# A minibinder against a Ruminococcus dockerin

The starting design is a 94-residue minibinder that lays a β-sheet across the helices of its target, a dockerin type I domain-containing protein from Ruminococcus. All structures and effects on binding described here are computed, not measured.

Target: MLGDVNNDGNINAVDASSVLAYYAMISTNKDGDFDENQKAAADVDHDGKINAVDASNILSYYAYVSTTKEEVVPMEQFMKKTA

Starting design: SNYSFKEMPTGIKTKVKLKKKVSKKEAKDFLLEQFKKVGYDVKKKDVVVENVMIKKFKGNRYLTIILRDKKYNFYGLAFRMKSREIISLMRVLN

Structure prediction before any mutation:
């Protein structure tokens, strides 16, 4: 599930923190510890990079989910730009 | 992994009303003030703005701020601007 990096069925600050930890690893000459499923879940804007932009988008979605009174839109739809 | 994660208590409303546009300087000051309120004194000179974003969705504006220090520790905030509600205040320590 897009944004569910720790595969616990939720998209929240824990997922954003995992993305930031991974970004720190690859930015400091270490191999990151994500498998391919985690990489796919973390790259929420589909730009092929896993960085602070992805973490920001995950936190934005978490804020939406936490405060919306309507049925939650999936992360994939949340990430799409409106025409 | 050497990283530790901590999320501060959330759901706290603030009286701070931010403008529709938030500069990097304002974002840094706002996030650091929230950490100070929960007992963490992160010096402004020790961090840079890694990302600041306002996501608009269904009539709401969600402010997110990510700061980073030179050791790649991160300090993050998510804020619903309409209700002035802090949804997440978190840190990732390396």
């Amino acid at each position: 599930m897009l944004g569910d990096v720790n595969n616990d069925g939720n998209i929240n600050a824990v997922d954003a923190s995992s993305v930031l930890a991974y970004y720190a690893m690859i930015s400091t000459n270490k191999d990151g510890d994500f498998d391919e499923n985690q990489k796919a879940a973390a790259d929420v804007d589909h730009d092929g990079k896993i960085n602070a932009v992805d973490a920001s988008n995950i936190l934005s979605y978490y804020a939406y989910v936490s405060t919306t009174k309507e049925e939650v839109v999936p992360m994939e739809q949340f990430m799409k730009k409106t025409a | 992994s050497n990283y530790s994660f901590k999320e501060m208590p959330t759901g706290i409303k603030t009286k701070v009303k931010l403008k529709k546009k938030v500069s990097k300087k304002e974002a840094k000051d706002f996030l650091l003030e929230q950490f100070k309120k929960v007992g963490y004194d992160v010096k402004k000179k020790d961090v840079v703005v890694e990302n600041v974003m306002i996501k608009k969705f269904k009539g709401n504006r969600y402010l997110t701020i990510i700061l980073r220090d030179k050791k790649y520790n991160f300090y993050g905030l998510a804020f619903r601007m309409k209700s002035r509600e802090i949804i997440s205040l978190m840190r990732v320590l390396n």

In the middle of the sheet, binder T64, A78 and M90 gather around target L59. Binder F5 and F74 rest against the helical stretch from target A13 to Y23, while binder F57 and K58 reach toward target Y64, E70 and F78.

Each variant is made from the reference, the best design so far, and compared with it. Residues belong to the binder unless marked as the target's.

## The middle of the sheet

T64->W, in strand 4, is predicted to weaken binding. The threonine fits against target S56, L59 and S60, whereas the tryptophan variant cannot be placed on the target with confidence. There is probably too little room here for an indole ring.

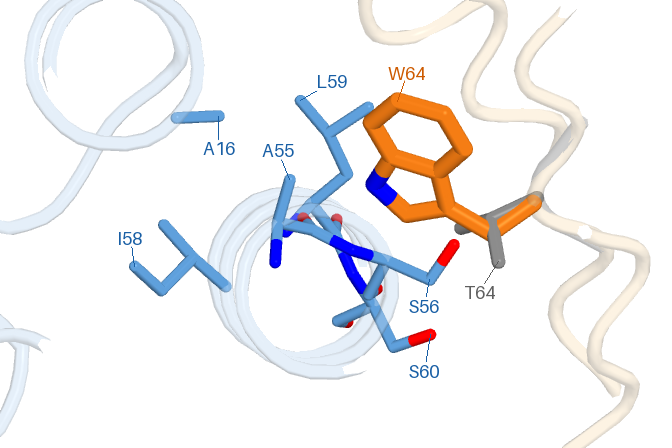
T64->W, laid onto the earlier design's pose near target S56, L59 and S60, with the old side chain gray, the new one orange and target residues blue. Dashes in these pictures mark polar contacts in a single prediction; a bond that most other predictions lack is treated as absent in the text.

## Strand 3 and the adjoining loop

With K58->H, computed binding goes up sharply, and this variant becomes the reference. The loop lysine forms a salt bridge with target E70, which histidine only grazes. The contacts do not explain the gain, although exposed salt bridges often contribute little because water competes for both charges.

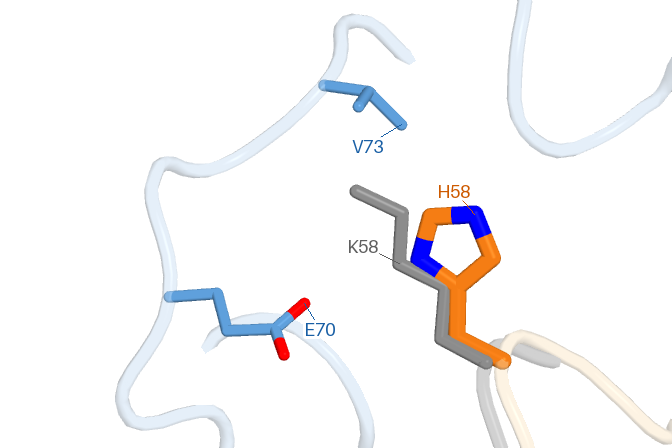
K58->H beside target E70 and V73.

F57->M, in strand 3, leaves predicted binding about the same and is not kept. The flexible methionine retains the ring's contacts with target Y64 and F78 but trades target V73 for K81 and T82. Nearby, K55 gains hydrogen bonds to target N57 and T82, while losses at target Y23 and S60 may offset these gains.

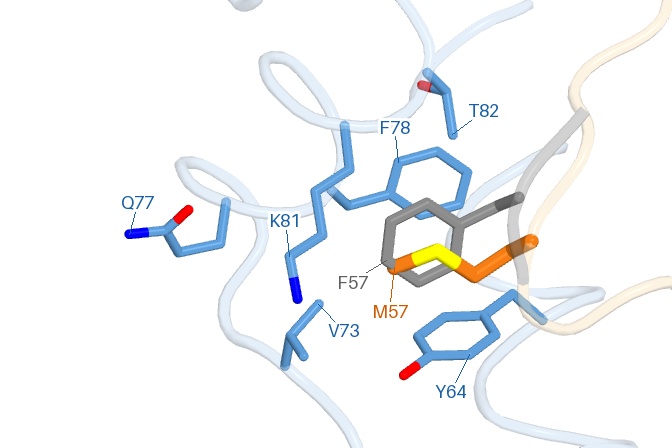
F57->M among target Y64, V73, F78, K81 and T82.

A variant combining F57->M, H58->E and Y72->N is predicted to bind better, and all three mutations are carried forward. M57 keeps the phenylalanine's partners and adds target K81 and T82, K55 again gains its hydrogen bonds, and E58 brushes target Y64 and T68. In strand 5, Y72 lies across target A24, S27 and T28, whereas the smaller N72 meets only A24, hydrogen bonding to its backbone. F57->M alone makes little difference, so the gain seems to need at least one of the others, but neither is isolated.

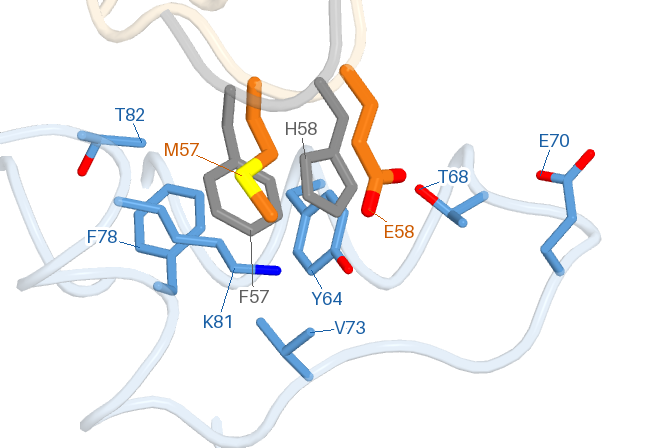
F57->M and H58->E with target Y64, T68, E70, F78 and T82.

N51->D, also in strand 3, has no clear effect on computed binding, and the reference stays. The similarly shaped aspartate preserves the hydrogen bond to target S56 and adds contact with target V53. The serine appears to accept either a neutral or a charged partner.

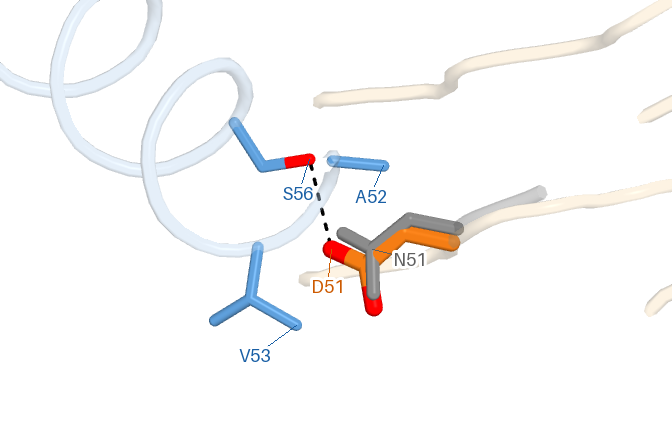
N51->D near target A52, V53 and S56.

## Around target Y62 and T67

The E7->K variant is less likely to bind, by the model, and is dropped. From strand 1, glutamate lightly touches target A13 and Y62, while lysine finds no lasting partner. So faint a contact hardly explains the loss, and the charge reversal itself may matter.

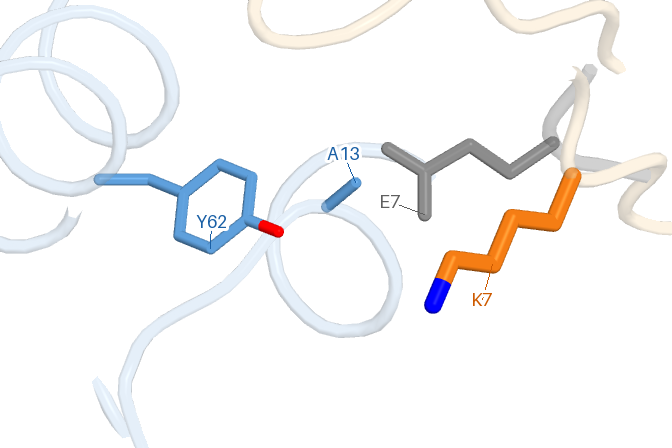
E7->K near target A13 and Y62.

S88->G, in strand 6, is predicted to impair binding. Serine rests against target Y62, and glycine gives up that contact, which a new hydrogen bond from E7 to the same tyrosine does not make good. Glycine may also loosen the strand. The reference keeps S88.

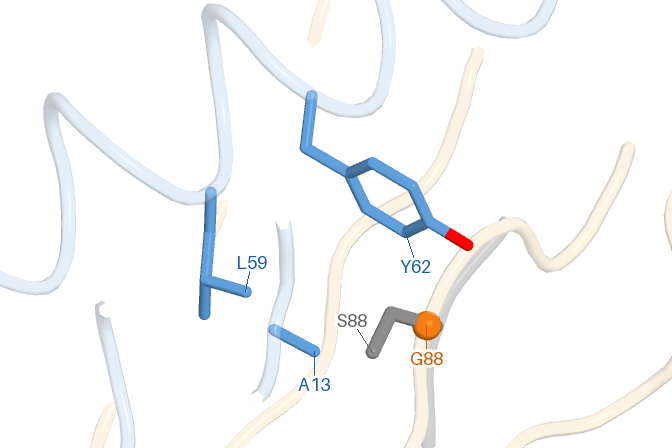
S88->G with target A13, L59 and Y62.

Together, E7->G, L77->R and M90->Q lower computed binding, and none is kept. Position 7 loses its light contacts, as does position 77 in strand 5, where leucine skims target L59. In strand 6, glutamine holds on to target L59 but exchanges target A16 for Y62, and I87 loses its contact with that tyrosine. A polar amide may suit this hydrophobic patch poorly, but the three effects cannot be separated.

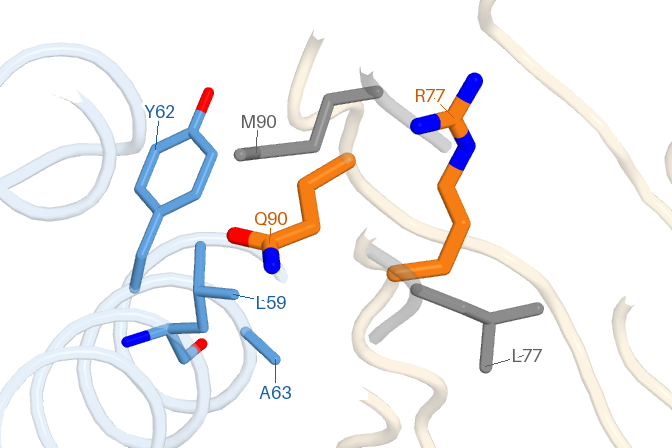
M90->Q and L77->R near target L59, Y62 and A63, with the old binder laid onto the new pose.

With R80->M, in strand 5, the design is predicted to bind worse, so arginine stays. Both side chains lean on target T67, leaving no direct explanation in their contacts. Losing a positive charge against an acidic target is one possible cause.

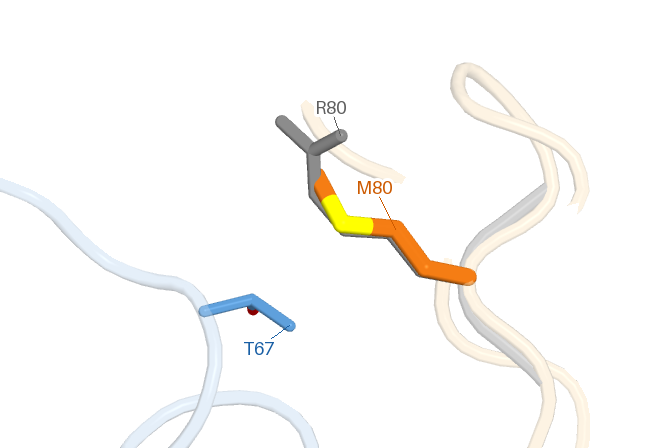
R80->M beside target T67.

G11->R, in strand 2, is predicted to strengthen binding and joins the reference. Glycine makes no steady contact, whereas arginine reaches target S66, lying against it and hydrogen bonding to its backbone. The long side chain plausibly extends the interface. Meanwhile, M57 loses target V73, and E58 gains a hydrogen bond to target T68 while sitting close to the like-charged target E70.

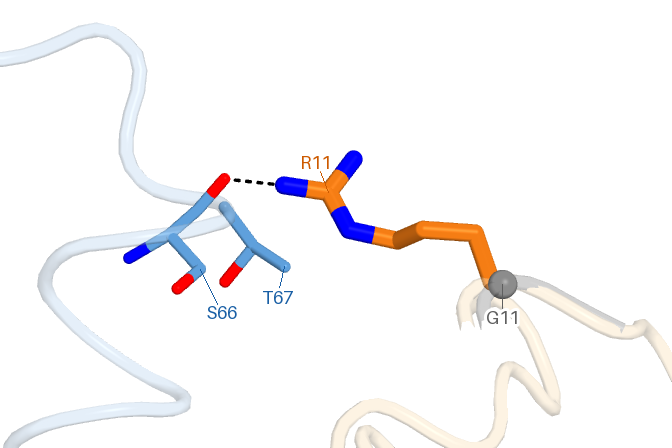
G11->R with target S66 and T67.

Computed binding goes down with S88->H, which is discarded. Histidine still meets target Y62, but R11 no longer lies against target S66, and the hydrogen bonds from R68 to target S27 and from N72 to target A24 disappear. Taken with the glycine result, this suggests that position 88 needs a side chain, but a small one.

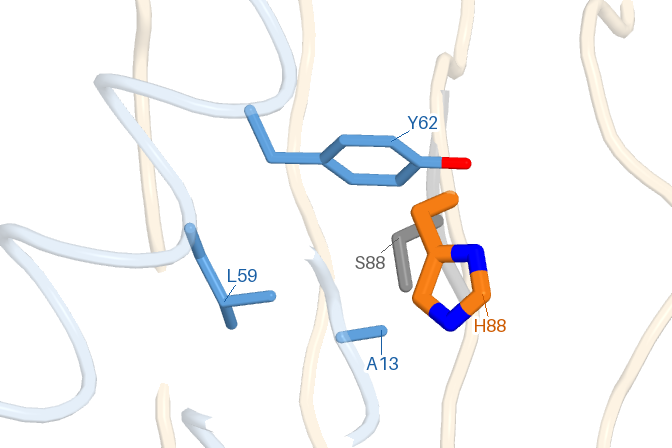
S88->H with target A13, L59 and Y62.

## The binder's helix and the interface rim

L31->F leaves the design about as likely to bind, by the model, and is not adopted. At this position in the binder's helix, neither leucine nor phenylalanine holds a contact with the target, which probably accounts for the indifference.

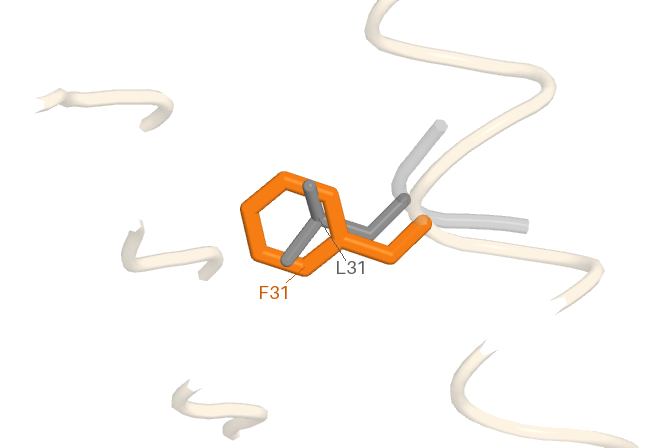
L31->F, with no target residue close enough to be drawn.

In the loop after strand 3, E58->Y is predicted to weaken binding, and glutamate stays. Tyrosine removes the like-charge pairing and lies against target Y64 and E70, but forfeits the hydrogen bond to target T68. R11, R68 and M90 also lose contacts, so the large ring may disturb how the sheet sits.

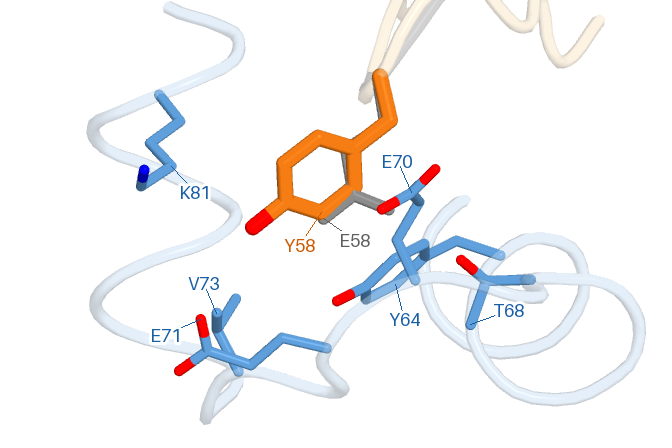
E58->Y among target Y64, T68, E70 and V73.

On the present reference, N51->D again leaves computed binding essentially unchanged and is not retained. Aspartate keeps the hydrogen bond to target S56 and the contact with target V53, adding target A52. R11 loses its hold on target S66, perhaps balanced by new contacts from K55, M57 and M90.

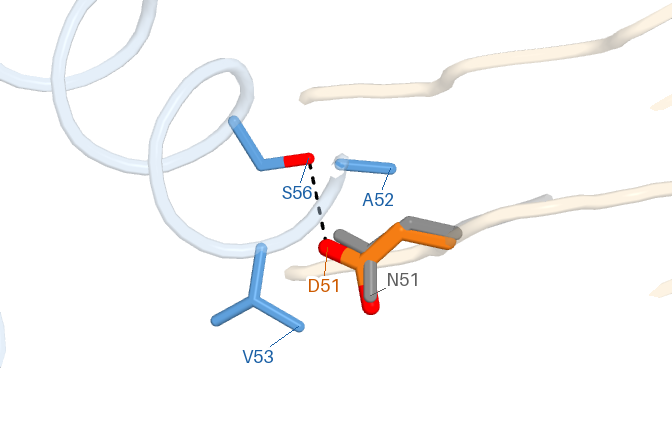
N51->D beside target A52, V53 and S56.

The E7->I variant is predicted to bind worse and is set aside. Isoleucine settles against target A13 and V14, a closer fit than glutamate makes. However, F5 loses target A13 and Y3 loses its hydrogen bond to target S18, suggesting that the new contact comes at its neighbours' expense. Since every variant lacking E7 fares worse, its charge may also be useful.

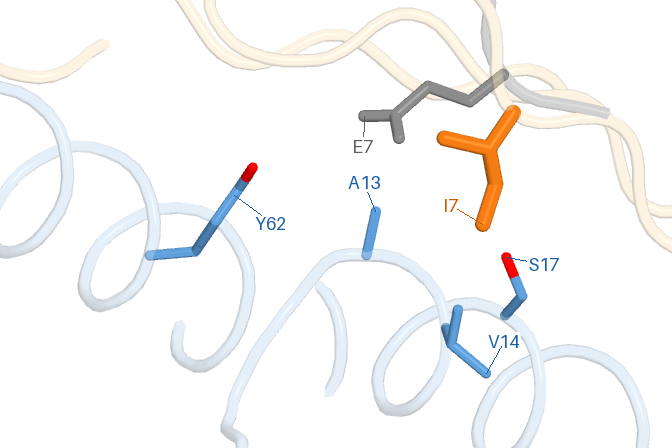
E7->I near target A13, V14, S17 and Y62.

E50->R, in strand 3, makes no appreciable difference to predicted binding, and the reference stands. Glutamate and arginine each hydrogen bond to target Y23. A tyrosine hydroxyl can both donate and accept, which may explain why either charge serves.

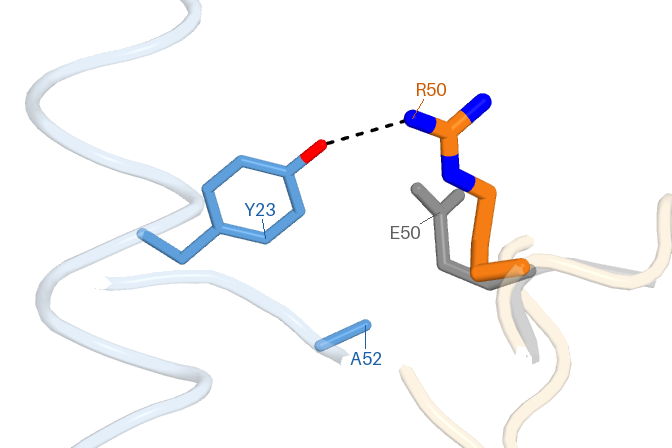
E50->R with target Y23 and A52.

## The inner face of strand 6

I87->F is predicted to impair binding severely, and isoleucine stays. It nestles among target Y62, A63 and T67, whereas phenylalanine keeps the latter two but trades the tyrosine for target S66. S88 also loses target Y62, and R11 no longer rests against target S66. The rigid ring seems to be the wrong shape for this site and to displace neighbouring contacts.

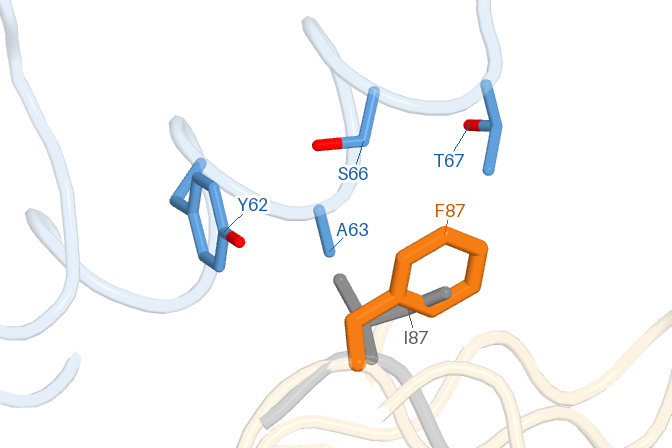
I87->F among target Y62, A63, S66 and T67.

## The whole interface

The best design carries G11->R, F57->M, K58->E (by way of histidine) and Y72->N. It is predicted to bind far better than the starting design, and its interface is modelled with confidence.

Final design: SNYSFKEMPTRIKTKVKLKKKVSKKEAKDFLLEQFKKVGYDVKKKDVVVENVMIKKMEGNRYLTIILRDKKNNFYGLAFRMKSREIISLMRVLN

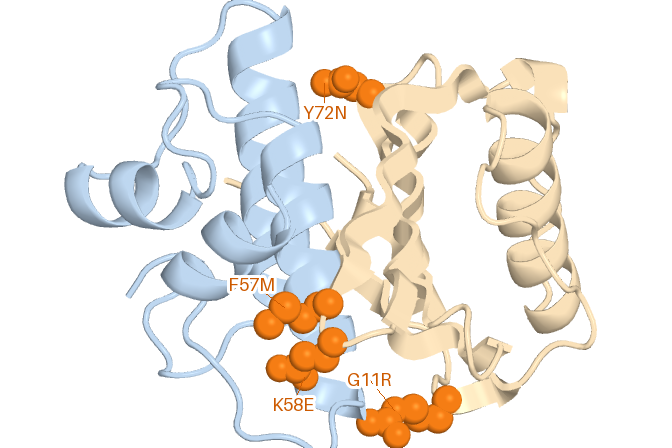
The final complex, with the target pale blue, the binder pale orange and side chains that differ from the start as orange spheres.

The predictions favor a closely fitting sheet with compact side chains facing the target's S56 to T67 helix: threonine at 64, serine at 88 and especially isoleucine at 87. Hydrophobic I66, F74, A78, M90 and V92 cover target L20 and L59, although none is tested alone.

Around this core, they favor an arginine at 11 that reaches the backbone of target S66, and M57, E58 and N72 as a set, with E7 and R80 left in place. Positions 50 and 51 tolerate the charge changes tried, which preserve their hydrogen bonds to target Y23 and S56.

The predictions argue against aromatic rings at 64, 87 and 88, glycine at 88, and lysine or tyrosine at 58. On this target, a salt bridge or an added hydrophobic contact does not by itself raise computed binding, so each mutation is best judged together with its effect on neighbouring contacts.